Tuning a nanobody against a bacterial plasmid stabilization protein

The starting design was a nanobody that rested all three of its binding loops against a mostly helical face of its target, a bacterial plasmid stabilization protein. Every structure and outcome here was computed, and nothing was measured.

Target sequence: MTDMTNKVRFAKEATIEFRESVNFYELKAKGLGLKLTNEIDSTIERIKLNFDLYPRVVENIRKIQVNKFPYSLFYEIENDTLIILRIFHNKRKPIDW

Starting nanobody: EVQLVESGGGLVQPGGSLRLSCAASRFGFYLYPMYWVRQAPGKGLEWVSEIDNFDDTTKYPDSVKGRFTISRDNAKNTLYLQMNSLRPEDTAVYYCAAGGISGSSSGSSVLYYRGQGTLVTVSS

Folding the sequences together gives this model.
């Protein structure tokens, strides 16, 4: 296992999707946006523990399911930086990579 | 679990400057919009500044705009407040806070975590 990186970046699309999903759940019930944020944080921590554990969707891009919520993170590793590319609702039209 | 620890408060003369720091730990600091809020003696909490979690866009109420500057360093998990041209009415306990964005267009943000505070006294 390589040294765990503390460098995490979000692609612009992922930042928009993060804000939209957290706001959506917070409007449904107070505190639900926080729960989603915590599950996304936990999901990122799981990636950091084992970058290669989760399946590729194309070349260097991998997908991991967020627990308890219908979202997946799509990510890659570049120069020891974890890049979150998308935070994508499981039932939306598939990403065209 | 989540820790937010403020520092840098103290006694300063009117017109002076002070820089507050907030050390964050045990959560994904970079995922949260961050805030400074303050509580003057005998008053409720007052929002002082906000910095976005991704693009670092900042917001201030008119009472401090132009005098206070919020900034963050995600590599160090640290939030800052630079306070210039301090006035006696800035005397308060200053709290670092992390929050969400639910209902923000309706006039409220939810603060999920808040520190213990640091006292700033502006007096001759």
């Amino acid at each position: 296992m390589t040294d765990m990186t503390n460098k995490v970046r979000f692609a612009k699309e992922a930042t928009i999707e993060f804000r939209e999903s957290v706001n959506f759940y917070e409007l449904k019930a107070k505190g639900l946006g926080l729960k989603l944020t915590n599950e996304i944080d936990s999901t990122i921590e799981r990636i950091k523990l084992n970058f290669d554990l989760y399946p590729r969707v194309v070349e260097n891009i991998r997908k991991i399911q967020v627990n308890k919520f219908p979202y997946s993170l799509f990510y890659e590793i570049e120069n020891d930086t974890l890049i979150i590319l998308r935070i994508f609702h499981n039932k939306r039209k598939p990403i065209d990579w | 679990e989540v820790q937010l620890v403020e520092s840098g408060g103290g006694l300063v003369q009117p017109g002076g400057s002070l820089r507050l720091s907030c050390a964050a730990s045990r959560f994904g600091f970079y995922l949260y919009p961050m805030y400074w809020v303050r509580q003057a003696p005998g008053k409720g909490l007052e929002w002082v500044s906000e910095i976005d979690n991704f693009d670092d866009t900042t917001k201030y109420p008119d009472s401090v705009k132009g005098r206070f500057t919020i900034s963050r360093d995600n590599a160090k998990n640290t939030l800052y407040l630079q306070m210039n041209s301090l006035r006696p009415e800035d005397t308060a306990v200053y709290y670092c806070a992390a929050g969400g964005i639910s209902g923000s267009s309706s006039g409220s943000s939810v603060l999920y975590y808040r520190g213990q505070g640091t006292l700033v006294t502006v007096s001759s």

Residues are numbered sequentially along each chain, with no antibody numbering scheme. In CDR1, the backbone of G28 hydrogen bonded to target D41, while Y30, L31 and Y32 covered a patch that included target F10, F18, L34 and T37. In CDR2, D52 formed a salt bridge with target R19, and F54 lay against that arginine and its neighbors. In CDR3, I101 met target N23, Y112 hydrogen bonded to target E26, and both Y112 and Y113 leaned on target L34.

The first round tried D55W in CDR2, where the aspartate had no lasting contact with the target. The change was computed to be neutral, and the starting sequence remained the working design. The tryptophan reached target T15 and R19, but covering more surface brought no clear benefit.

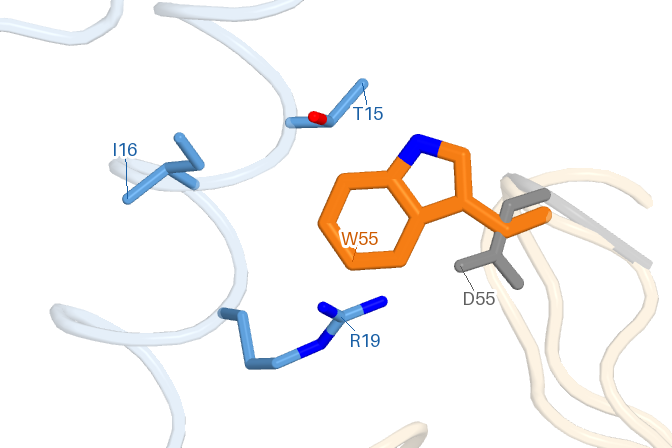
D55W beside target T15, I16 and R19, with the old side chain in gray, the new one in orange and target residues in blue. Throughout, dashed lines are the polar contacts of just the one model drawn; the description keeps to bonds found in a majority of the models.

Next came N53S, shortening a CDR2 asparagine that grazed target F18. This was computed to be unfavorable and was dropped. The variant had no reliable pose, and so faint an original contact did little to explain the loss.

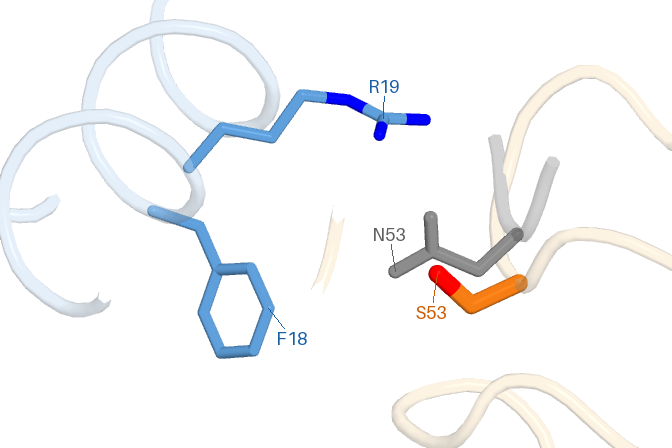
N53S with target F18 and R19.

Round three made V110Y in CDR3, where the valine just brushed target E26. The computed result was essentially unchanged, so the valine stayed. The tyrosine lay against target E26 and K30, whose flexible, charged side chains may offer a ring little reward.

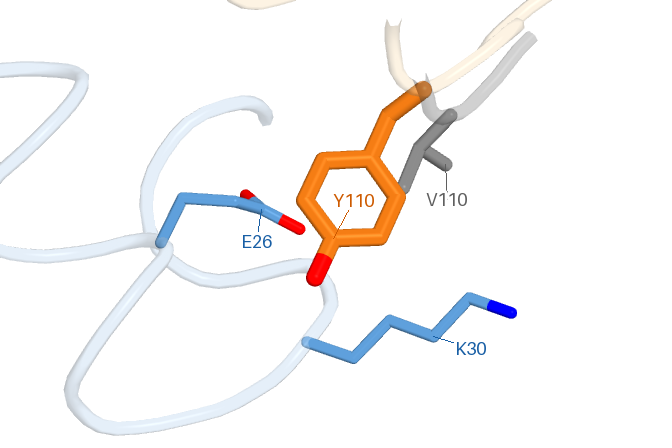
V110Y with target E26 and K30.

F54V replaced the CDR2 phenylalanine nestled among target F10, T15, F18 and R19. It was computed to be unfavorable, and F54 was retained. The variant could not be placed with confidence. A small, branched valine probably could not fill the space the ring had occupied beside the target's phenylalanines.

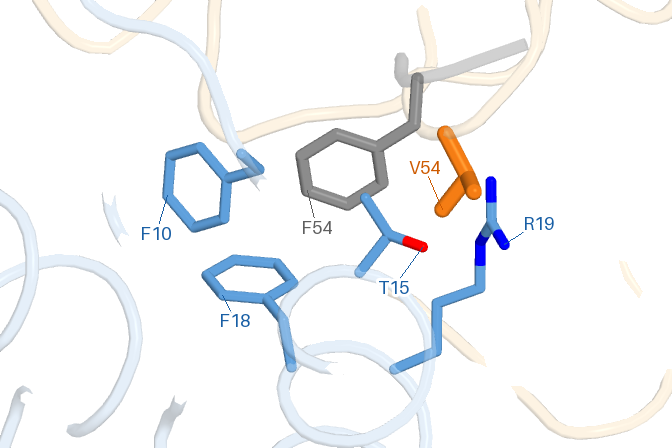
F54V overlaid on the working design's pose, with target F10, T15, F18 and R19.

In round five, Y112N changed the CDR3 tyrosine that hydrogen bonded to target E26 and rested on both E26 and L34. Computed to be unfavorable, it was set aside. No dependable pose emerged. Asparagine can form hydrogen bonds, but it likely lacked the reach and broad surface to serve both target residues.

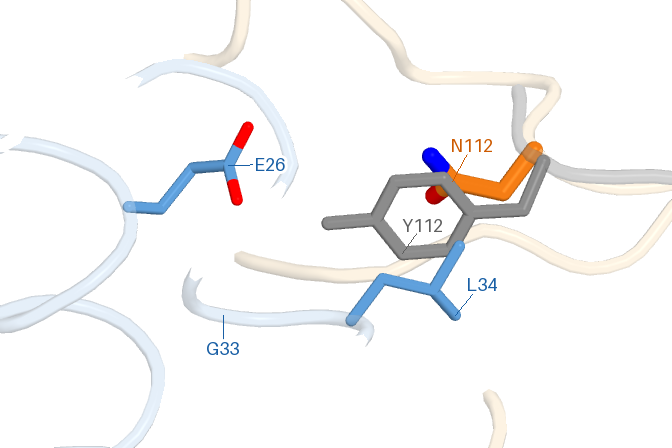
Y112N with target E26, G33 and L34.

G100P altered a CDR3 glycine that made no consistent contact with the target. The change was computed to be favorable and entered the working design. Proline made no consistent contact either, though elsewhere binder Y30 gained a hydrogen bond to target D41 and binder I101 came away from target N23. Because proline restricts a backbone that glycine leaves flexible, the benefit may have come from a better-ordered loop.

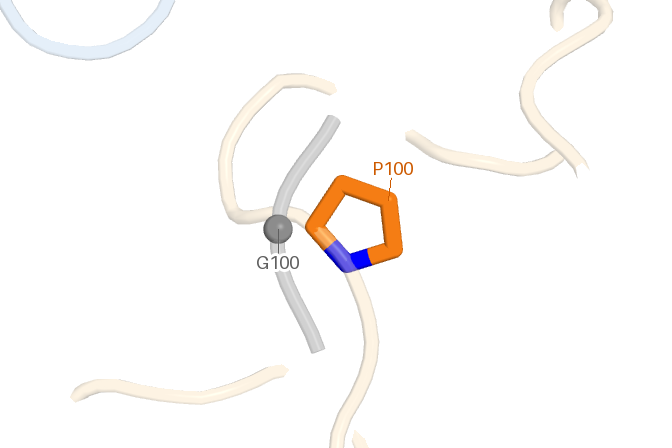
G100P, with no target residue near enough to be drawn.

Round seven tried G28M in CDR1, at the glycine whose backbone hydrogen bonded to target D41. This was computed to be strongly unfavorable, and the glycine was kept. With no trustworthy pose, the cause was uncertain. The loop may have needed a backbone shape that glycine adopts easily, or had no room for a side chain so near the target helix.

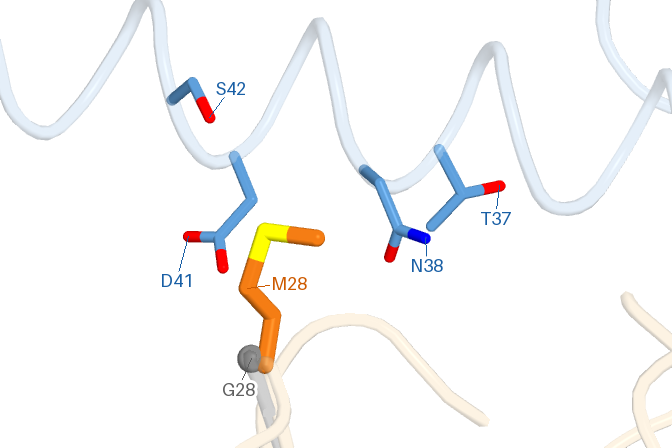
G28M overlaid on the working design's pose, with target T37, N38, D41 and S42.

F54E put a glutamate in place of the CDR2 ring touching target F10, T15, F18 and R19. The substitution was computed to be highly unfavorable and was discarded. Its placement was unresolved. Although glutamate could in principle pair with target R19, losing the ring and bringing a charge into a largely nonpolar patch probably cost far more.

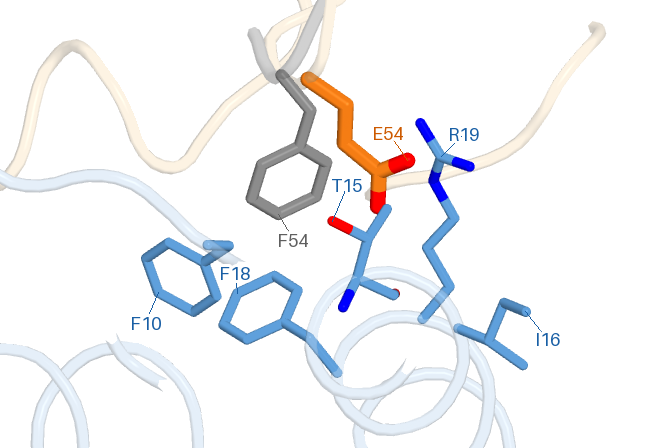
F54E overlaid on the working design's pose, with target F10, T15, I16, F18 and R19.

Round nine made N53Q, lengthening a CDR2 asparagine that by then had no persistent target contact. It was computed to be favorable and joined G100P in the working design. The glutamine only skimmed target F18. Since the shorter serine had done worse, a longer neutral side chain may have suited the site, though this light contact was thin evidence.

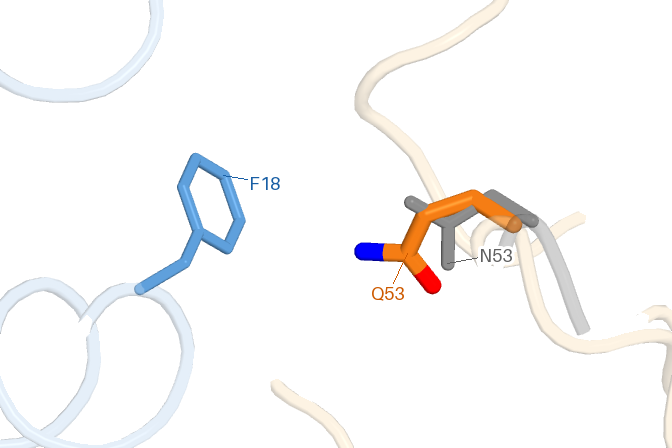
N53Q with target F18.

F54I exchanged the CDR2 phenylalanine, still seated against target F10, T15, F18 and R19, for isoleucine. The swap was computed to be unfavorable by a wide margin and went no further. It gave no convincing pose. Hydrophobicity alone was apparently insufficient, and the size and flatness of the ring likely mattered.

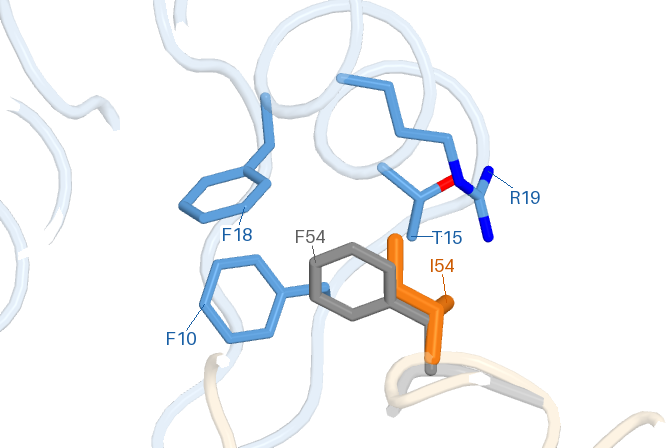
F54I overlaid on the working design's pose, with target F10, T15, F18 and R19.

Y112L returned to the CDR3 tyrosine that spanned target E26 and L34. This change was computed to be strongly unfavorable, leaving the working design as it was. Leucine still touched target L34 but lost both the hydrogen bond and the packing with E26. Together with the asparagine result, this suggested that the site needed a long aromatic body and a polar tip in one residue.

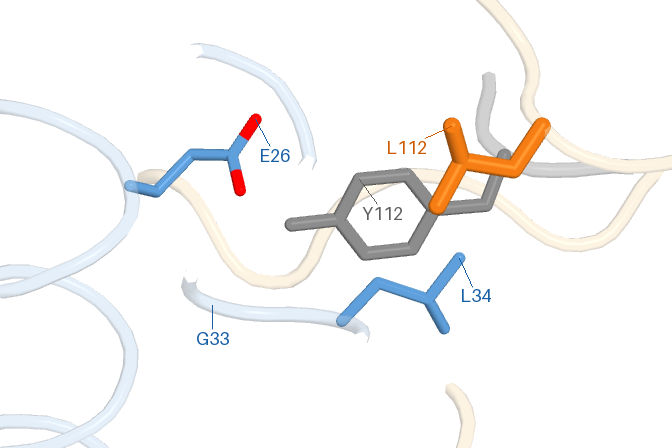
Y112L with target E26, G33 and L34.

Round twelve repeated F54V, now with binder Q53 and P100 present and the ring still contacting target F10, T15, F18 and R19. Against this working design it was computed to be very unfavorable, and it was rejected. Again the pose was uncertain, and the accepted changes had evidently not made the ring dispensable.

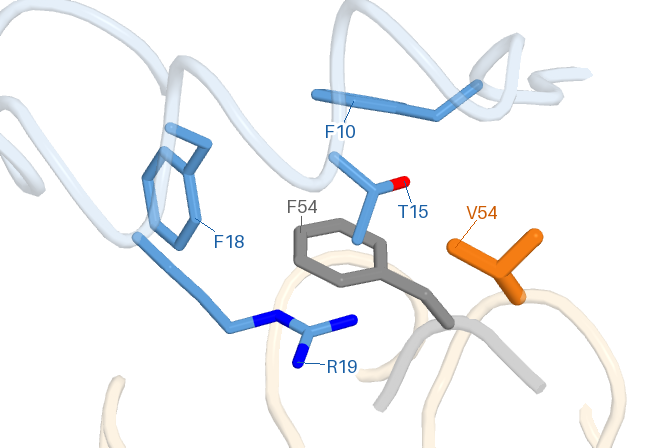
F54V with target F10, T15, F18 and R19.

P100L replaced the CDR3 proline, which had no stable contact of its own. Leucine was computed to be favorable and took its place in the working design. It settled against target V22, E26, G33 and L34. Meanwhile binder Y112 gained a hydrogen bond to the backbone of target G31, and binder I101 lost a contact with target V22. Leucine probably filled a hollow between the target helices that neither glycine nor proline could reach, outweighing any stiffness the proline had supplied.

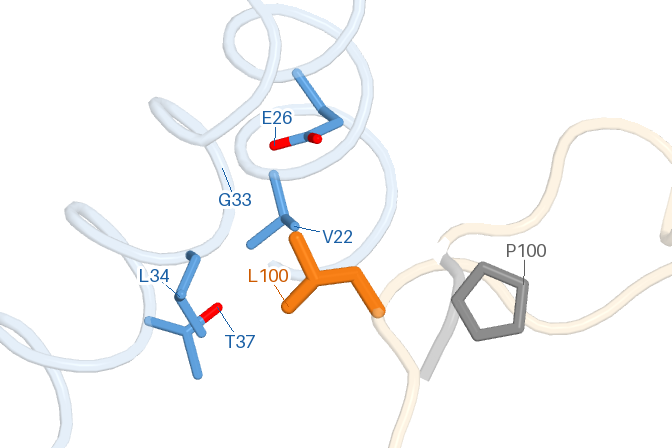
P100L with target V22, E26, G33, L34 and T37.

F54Y added a hydroxyl to the CDR2 ring, which at this stage touched target F10, T15 and F18. The addition was computed to be sharply unfavorable, so phenylalanine stayed. Tyrosine contacted target T15, F18 and R19 but not F10, and the nanobody shifted. Binder Y30 lost its contact with target F10 and its hydrogen bond to D41, and binder D52 lost its salt bridge to target R19. The site seemed unable to accept the hydroxyl without disturbing its neighbors.

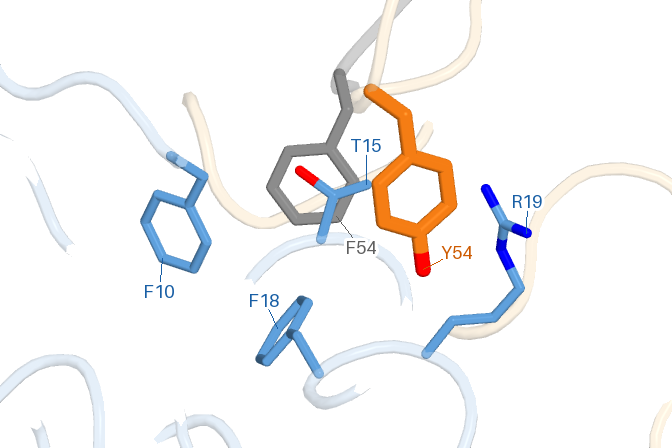
F54Y with target F10, T15, F18 and R19.

Round fifteen tried Y32H in CDR1, where the tyrosine lay on target L34 and T37 and hydrogen bonded to target N38. Computed to be favorable, it was carried forward with Q53 and L100. Histidine kept only the contact with target T37, so the contacts did not explain the gain.

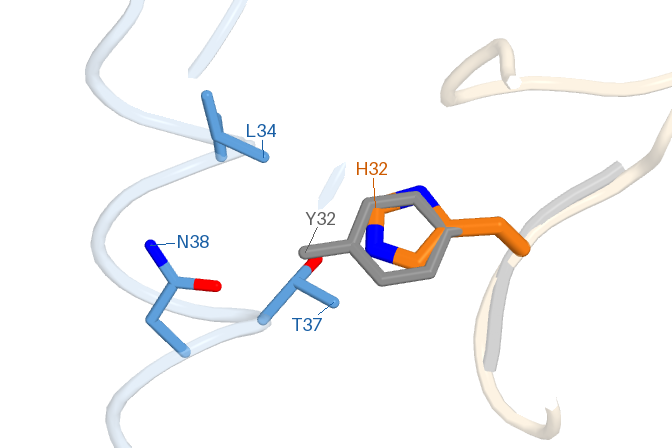
Y32H with target L34, T37 and N38.

Q53K changed the CDR2 glutamine that lightly brushed target F18 and R19. It was computed to be unfavorable and was not adopted. Lysine rested against target F18, and binder I101 picked up a contact with target E26, but the new positive charge sat close to target R19. Repulsion between the two likely outweighed the added packing.

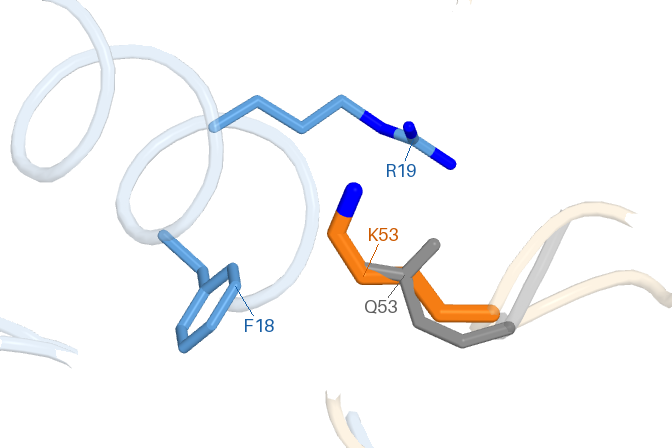
Q53K with target F18 and R19.

The best design overall carried Y32H+N53Q+G100L relative to the start. It was computed to be far more favorable than the starting nanobody, and its interface was predicted with confidence.

Final nanobody: EVQLVESGGGLVQPGGSLRLSCAASRFGFYLHPMYWVRQAPGKGLEWVSEIDQFDDTTKYPDSVKGRFTISRDNAKNTLYLQMNSLRPEDTAVYYCAAGLISGSSSGSSVLYYRGQGTLVTVSS

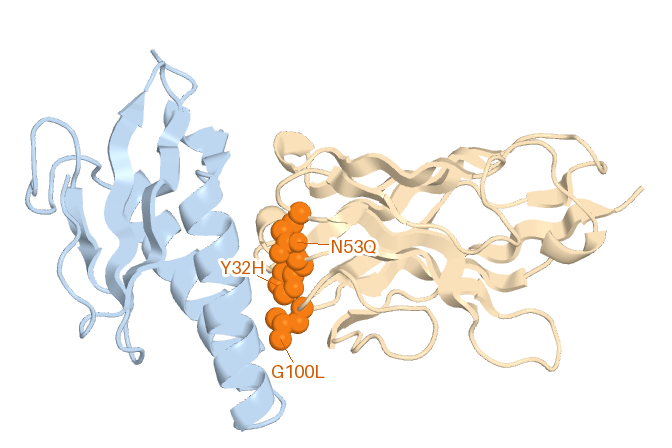
The whole final complex, with the target in pale blue, the binder in pale orange and the side chains that differ from the start as orange spheres.

Against this target, the predictions favored well-fitted nonpolar side chains supported by a few polar links. On one side, binder Y30, L31 and F54 covered the patch around target F10 and F18, with Y30 hydrogen bonding to target D41 and binder D52 and S102 engaging target R19. On the other, binder L100, Y112 and Y113 gathered around target L34. Phenylalanine was preferred at binder position 54, leucine at 100, and tyrosine at 112, where it could reach target E26 and the G31 backbone. Glycine at 28, histidine at 32 and a neutral glutamine at 53 were also favored, for less certain reasons.

The predictions argued against branched, charged or hydroxyl-bearing replacements for binder F54, removal of the ring at 112, a bulky residue at 28, and either a short serine or a positive charge at 53, next to target R19. Large aromatics at binder positions 55 and 110 added contact without a predicted benefit.